Biochemist: What is the target, and where does the binder sit on it?

Structural biologist: It is cystatin-B, a cysteine protease inhibitor, from a salmonid fish. An antibody Fv sits against a helix, the loop after it and a nearby strand. All structures and outcomes here come from computer prediction, with no assay behind them.

Biochemist: These are the sequences, numbered sequentially along each chain rather than by an antibody scheme.

Target: IMMCGGAAQVKDATPEVQQICDKMKPHAEEKAGKKFDVFTAKTFTTQVVAGTNFFIKVHVGGDEFMHLCVHKTLPHAGGKLELHRVQTPKTHNDPIGFF

Starting binder: VH: QVQLVQSGAEVKKPGSSVKVSCKASGGDFEYFTIGWVRQAPGQGLEWVGSVSRRFDKTNYARKFQGRVTITADKSSNIAYMELTSLRFEDTAVYYCARVKPGIVTEDGDGILSEIDVWGQGTTVTVSS VL: QSALTQPPSASGSPGQSVTISCTGTYNDIGRYNYVSWYQQHAGKVPKLMIFEVSKRPSGVPDRFSGSKSGNTASLTVSGLQAEDEADYYCSSPVFGTRYIVFGGGTKLTVL

A model of the two together, with the target as the first chain:
Amino acid sequence: IMMCGGAAQVKDATPEVQQICDKMKPHAEEKAGKKFDVFTAKTFTTQVVAGTNFFIKVHVGGDEFMHLCVHKTLPHAGGKLELHRVQTPKTHNDPIGFF
Amino acid sequence: QVQLVQSGAEVKKPGSSVKVSCKASGGDFEYFTIGWVRQAPGQGLEWVGSVSRRFDKTNYARKFQGRVTITADKSSNIAYMELTSLRFEDTAVYYCARVKPGIVTEDGDGILSEIDVWGQGTTVTVSS
Amino acid sequence: QSALTQPPSASGSPGQSVTISCTGTYNDIGRYNYVSWYQQHAGKVPKLMIFEVSKRPSGVPDRFSGSKSGNTASLTVSGLQAEDEADYYCSSPVFGTRYIVFGGGTKLTVL
């Protein structure tokens, strides 16, 4: 029985989470239809699925934020990153959560 | 604010080729996926294919494989669709479109989702 | 020969609700939450009304709503108005391809 989804603790971004954001940046730009000169992860939470979903709050400059849902596949599937969903625009006051 | 402006109407003979252009303005063209959708008279919408210049990804619907080439020129912000060996049933309005990605991997593979900007359409008529 | 099946027509009176169905397979609508709906008035270009099953672009009234269950997506137009008379198309990506497919279209008539 897979454990589903209680609220995971929101954490400050780590260098690993920033690397995930850097790899996803071109795809987030395509989803948003614009270039981001600032793309800094602030906070994140995770969800265990078949792999891991990362829900990441990203500062994109000024007062603007966006939220990413990034799936990392299981190690035997290569540990690959997939950008699933984005939420934009977001504000400083919008907490990261599951979506 | 993003606009897609297409080249003008074309009248072509069977067996010839047509190349339709689609110029983008009001956004960062490098980050667009440009799709092509056609609509024959009185008929529905039909996917032709798409290009993402930034990721060097193209797709063509199976029906058009081997007859269609879709390209994008980043320096001019123009995408092109060329359809060869034209048939009478290729008579249609051809739309270019900005297509948003769905799920996408690091290297840009994945699925496409919605069209949020449409060009005005280019009528291609194939007649003898 | 669209990949997605829509009724060819639908109708309703002003103020009523109308639902247009879009039936695919487990490899498209059943697999992905990326159903889109487009409105096309006669002689005009299509306009995005719904994306990601149920989301509305800015400027689309909330009387347009979308949903799905299994392999069938639905567009509901409530409070029907004369300007809602148009053709409506659904779309979805398809597993194993890199393109999208459309439904055959539904002509909505406002009586």

The starting design is our first running best. Heavy-chain Glu106, in CDR-H3, lies against target Lys23, Met24 and Leu81, and its backbone hydrogen-bonds to His27 and Leu81. Does E106F reduce affinity?

Structural biologist: Yes, predicted affinity falls sharply. The variant has no reliable placement on the target, so its contacts are unknown. A rigid ring may fit poorly where a flexible acid lies near a lysine.

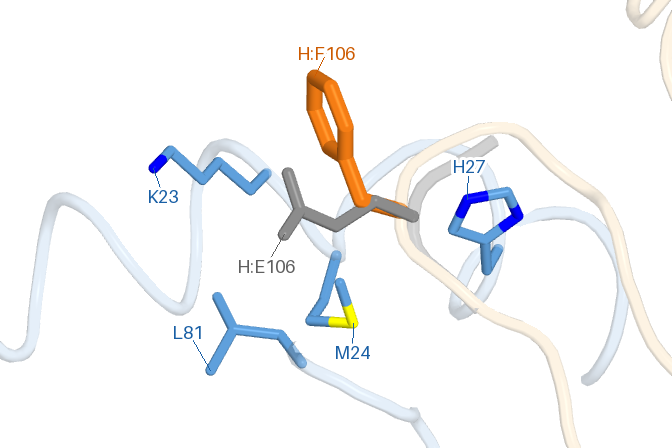
Heavy-chain E106F with target Lys23, Met24, His27 and Leu81, showing the old side chain in gray, the new in orange and target residues in blue. Dashes in these pictures mark polar contacts in a single prediction; a bond that most other predictions lack is treated as absent in the text.

Biochemist: Heavy-chain Asp107 only grazes target His27. How's binding affected by D107Q?

Structural biologist: Hardly at all, in the prediction, so the edit is not kept. Glutamine grazes His27 too, and the charge here seems dispensable.

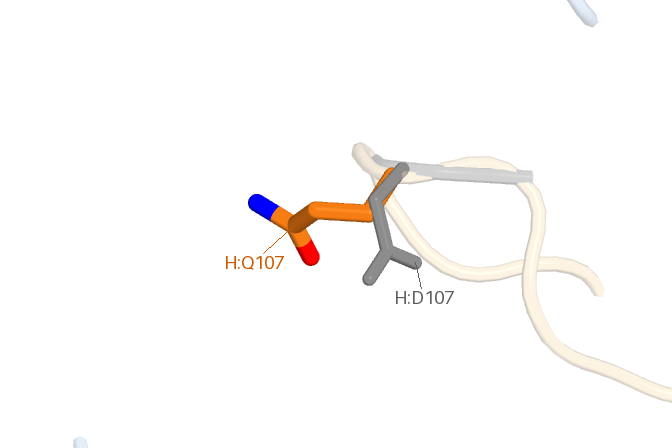
Heavy-chain D107Q, with no target residue close enough to be drawn.

Biochemist: Heavy-chain Thr33 hydrogen-bonds to target Glu30. Heavy-chain Pro101 rests on target Glu30 and Lys31, with a backbone hydrogen bond to the latter. Does T33N+P101E strengthen binding?

Structural biologist: No, predicted binding gets much weaker, and no dependable complex emerges. Losing proline may loosen the loop while putting an acid near target Glu30, but either edit could be responsible.

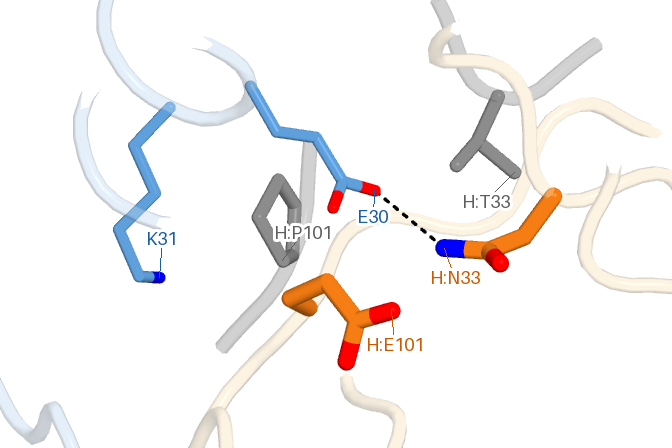
Heavy-chain T33N+P101E with target Glu30 and Lys31.

Biochemist: Heavy-chain Ile103 sits against target Glu82 and His84, while heavy-chain Gly108 brushes His27. Were the binder to carry I103F+G108S, how would it fare?

Structural biologist: Likely far worse than the running best, with its position on the target left uncertain. Phenylalanine may crowd the strand, or the loop may need a bend that glycine makes easily.

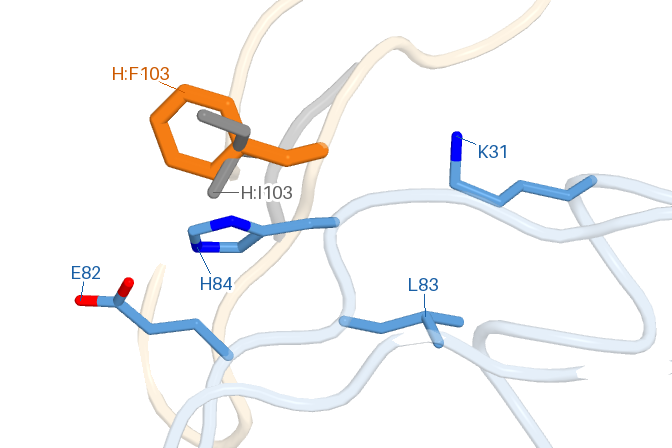
Heavy-chain I103F with target Lys31, Glu82, Leu83 and His84.

Biochemist: Heavy-chain Lys100 touches target Lys31 and hydrogen-bonds to its backbone, beside heavy-chain Pro101 on target Glu30 and Lys31. Does K100D+P101Y reduce affinity?

Structural biologist: Yes, computed affinity drops steeply, again without a trustworthy bound structure. Aspartate cannot donate lysine's hydrogen bond, and tyrosine lacks proline's backbone constraint. Either could loosen the hold on the helix end.

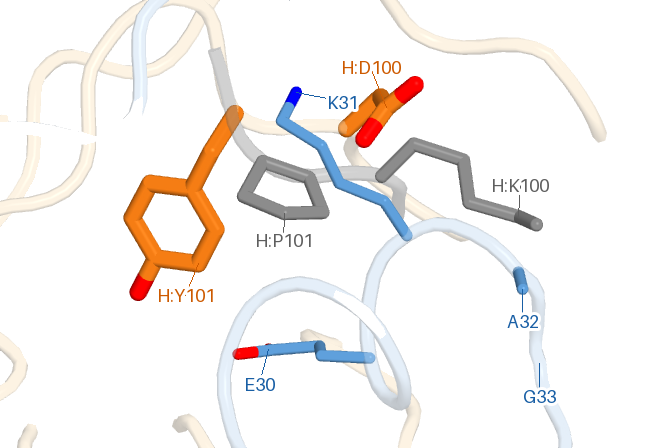
Heavy-chain K100D+P101Y with target Glu30, Lys31, Ala32 and Gly33.

Biochemist: In CDR-H1, heavy-chain Tyr31 leans on target Glu29 and Lys35. Heavy-chain Thr105 makes a backbone hydrogen bond to target His27. How's binding affected by Y31H+T105N?

Structural biologist: Negatively, the prediction says. Histidine keeps both contacts and adds a hydrogen bond to Glu29. Asparagine keeps the His27 bond and reaches target Glu82, and heavy-chain Asp107 gains a salt bridge to target Lys80. However, heavy-chain Glu106, despite an added bond to Leu81, loses Lys23, Met24 and His27. That retreat from the helix may outweigh the gains, though neither edit is isolated.

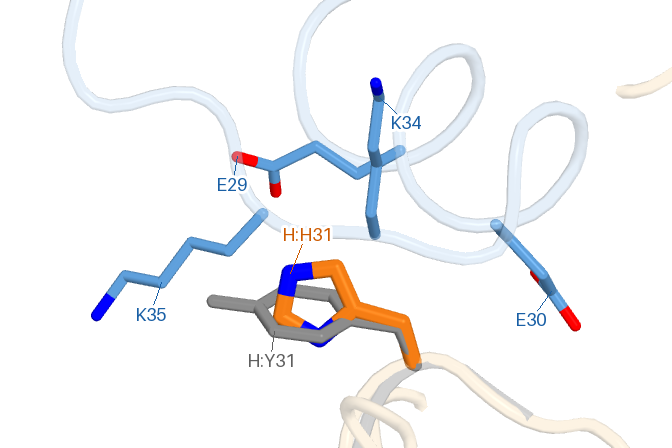
Heavy-chain Y31H with target Glu29, Glu30, Lys34 and Lys35.

Biochemist: Next to heavy-chain Tyr31, with its Glu29 and Lys35 contacts, heavy-chain Phe32 just skims target Glu30 and Gly33. Does Y31N+F32G strengthen binding?

Structural biologist: No, predicted binding stays about the same, and the running best stands. Asparagine makes no lasting contact, glycine only skims target Glu30, and heavy-chain Glu106 leaves Met24. The two rings apparently contribute little on balance.

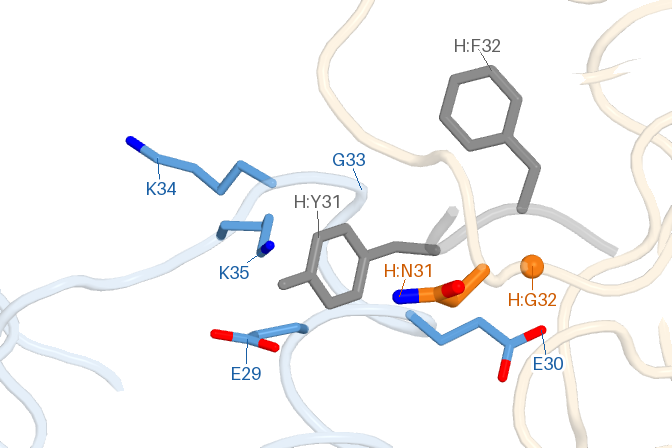
Heavy-chain Y31N+F32G with target Glu29, Glu30, Gly33, Lys34 and Lys35.

Biochemist: Heavy-chain Thr33 and Lys100 hydrogen-bond to target Glu30 and the target Lys31 backbone, respectively. How would a T33E+K100W variant fare?

Structural biologist: Likely worse than the running best. Both bonds go, although tryptophan still touches target Lys31, and the new glutamate sits near the like charge of target Glu30. Heavy-chain Tyr31 gains contact with target Gly33 and Lys34, and heavy-chain Arg54 with Glu29, but that seems not to offset the lost bonds and probable repulsion.

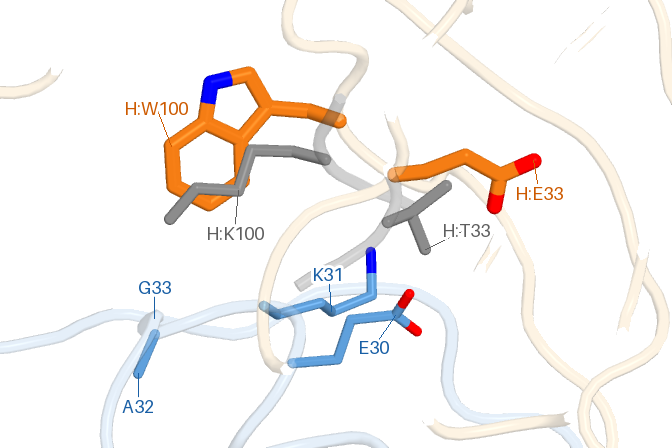
Heavy-chain T33E+K100W with target Glu30, Lys31, Ala32 and Gly33.

Biochemist: Back to heavy-chain Ile103, on target Glu82 and His84, and heavy-chain Gly108, just within reach of His27. Does I103L+G108K reduce affinity?

Structural biologist: Yes, predicted affinity decreases greatly, and the binder finds no convincing placement. Leucine matches isoleucine in size, so bulk at 103 cannot explain both variants at these positions. Isoleucine's branching or glycine's flexibility may matter, but both variants remove both.

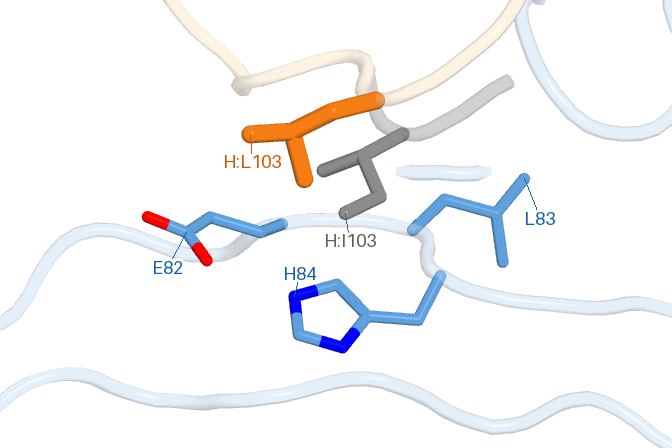
Heavy-chain I103L with target Glu82, Leu83 and His84.

Biochemist: How's binding affected by Y31K alone, replacing the heavy-chain ring that lies on target Glu29 and Lys35?

Structural biologist: It is predicted to suffer. Lysine forms a salt bridge with Glu29 but gives up Lys35, and heavy-chain Glu106 loses Met24. An exposed salt bridge often gains little, because water competes for both charges, and this one may not repay the lost packing.

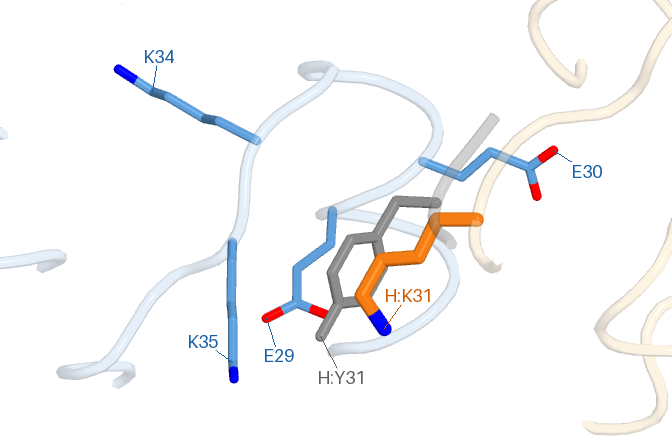
Heavy-chain Y31K with target Glu29, Glu30, Lys34 and Lys35.

Biochemist: Heavy-chain Asp107 has only that glancing contact with target His27. Does D107Y strengthen binding?

Structural biologist: No, modelled binding gets weaker. Tyrosine is just as peripheral, but neighboring Glu106 loses target Lys23 and Met24 while gaining a hydrogen bond to the Leu81 backbone. Since glutamine is tolerated, the ring may be shifting the loop.

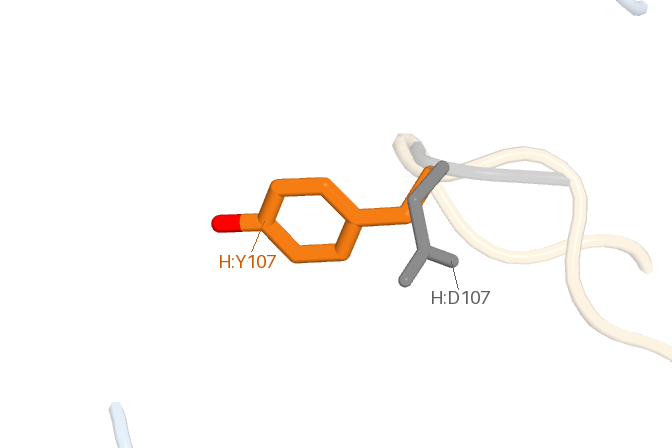
Heavy-chain D107Y, with no target residue near enough to be shown.

Biochemist: Suppose heavy-chain Tyr31, on target Glu29 and Lys35, takes the edit Y31V. How would the binder fare?

Structural biologist: Likely better, and this variant becomes the running best. Valine contacts target Glu29, Glu30, Gly33, Lys34 and Lys35. Heavy-chain Asp28 now meets Lys34 and Lys35, and heavy-chain Glu30 forms a salt bridge with Lys35. A compact nonpolar side chain probably lets CDR-H1 settle closer. Small size alone may not suffice, since asparagine, paired with F32G, makes no lasting contact.

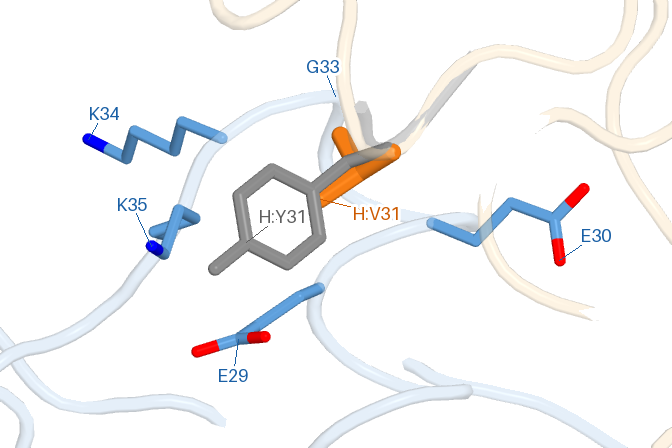
Heavy-chain Y31V with target Glu29, Glu30, Gly33, Lys34 and Lys35.

Biochemist: With Y31V carried forward, heavy-chain Asp28 touches target Lys34 and Lys35 and bonds to the Lys35 backbone. Heavy-chain Glu106 lies on Lys23 and Met24, with backbone bonds to His27 and Leu81. Does D28Q+E106Y reduce affinity?

Structural biologist: Yes, affinity is expected to decrease. Glutamine keeps the aspartate's contacts. Tyrosine keeps Lys23 and Leu81 but loses Met24 and His27, and heavy-chain Val31 loses target Glu30. A poorly fitting ring at 106 would agree with E106F, though both edits also remove an acid near lysines.

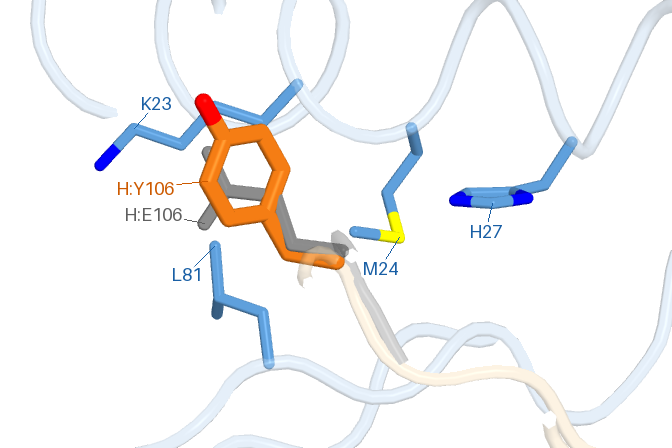
Heavy-chain E106Y with target Lys23, Met24, His27 and Leu81.

Biochemist: Heavy-chain Arg98 scarcely reaches target Gly33, and heavy-chain Thr105 has its backbone bond to His27. How's binding affected by R98I+T105Q?

Structural biologist: Positively, in the prediction, so both edits join Y31V in the running best. Isoleucine has no persistent target contact, and glutamine keeps the His27 bond. Heavy-chain Asp28 and Val31 actually lose target Lys34, and Val31 also loses target Glu30. The contacts don't explain the gain, and neither edit can be credited alone.

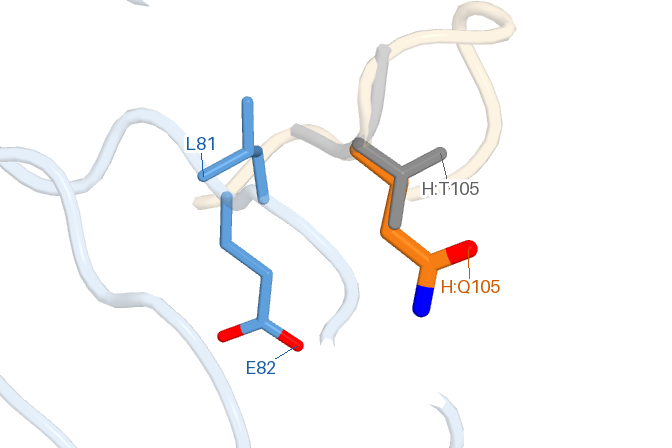
Heavy-chain T105Q with target Leu81 and Glu82.

Biochemist: Heavy-chain Phe32 now rests on target Gly33. Heavy-chain Val104 sits against His27 and pairs backbone to backbone with Leu83. Does F32L+V104A strengthen binding?

Structural biologist: No, computed binding weakens, so neither edit is kept. Leucine leaves Gly33 and only brushes target Glu30, while alanine keeps both of valine's contacts. Heavy-chain Val31 regains Lys34, and heavy-chain Gln105 touches and hydrogen-bonds to target Glu82. The smaller side chains may fill the interface less well, but their effects can't be separated.

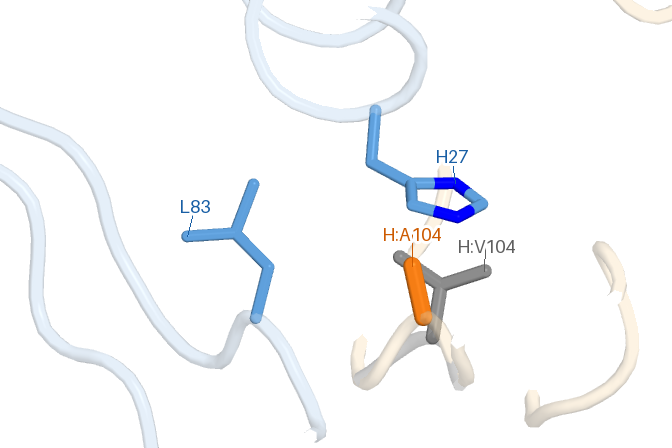
Heavy-chain V104A with target His27 and Leu83.

Biochemist: Which design comes out best overall?

Structural biologist: The one carrying heavy-chain Y31V+R98I+T105Q. It is predicted to bind far better than the start, with a confidently modelled interface.

Final binder: VH: QVQLVQSGAEVKKPGSSVKVSCKASGGDFEVFTIGWVRQAPGQGLEWVGSVSRRFDKTNYARKFQGRVTITADKSSNIAYMELTSLRFEDTAVYYCAIVKPGIVQEDGDGILSEIDVWGQGTTVTVSS VL: QSALTQPPSASGSPGQSVTISCTGTYNDIGRYNYVSWYQQHAGKVPKLMIFEVSKRPSGVPDRFSGSKSGNTASLTVSGLQAEDEADYYCSSPVFGTRYIVFGGGTKLTVL

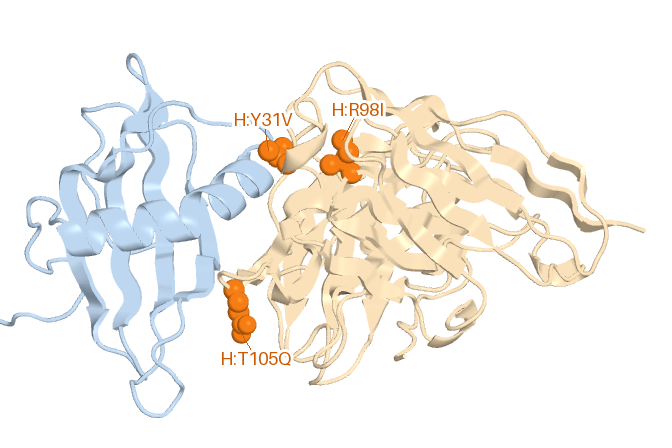
The whole final complex, with the target pale blue, the binder pale orange and the side chains that differ from the start as orange spheres.

Biochemist: So what does this target want from a binder?

Structural biologist: The predictions favor a CDR-H3 that spans helix and strand, largely through backbone hydrogen bonds. Heavy-chain Lys100, Pro101 and Gly102 hold target Lys31, and heavy-chain Ile103 covers Glu82 and His84. Heavy-chain Val104, Gln105 and Glu106 engage His27, Leu81 and Leu83, with the flexible acid at 106 also lying on Lys23 and Met24.

In CDR-H1 they favor a compact nonpolar residue at 31, acids at 28 and 30 near target Lys35, and a small hydrogen-bond donor at 33 facing target Glu30. Heavy-chain Arg54 pairs with Glu29, heavy-chain Phe55 covers Pro26 and His27, and light-chain Tyr34 bonds to the His84 backbone, though these three are never varied. Heavy-chain Ile98 and Gln105 are favored as a pair.

The predictions disfavor aromatic rings at heavy-chain 106 and 107, and lysine at 31 despite its salt bridge. On the evidence of paired edits only, they also argue against an acid at 33, against shrinking Phe32 and Val104 together, and against replacing Lys100, Pro101, Ile103 or Gly108.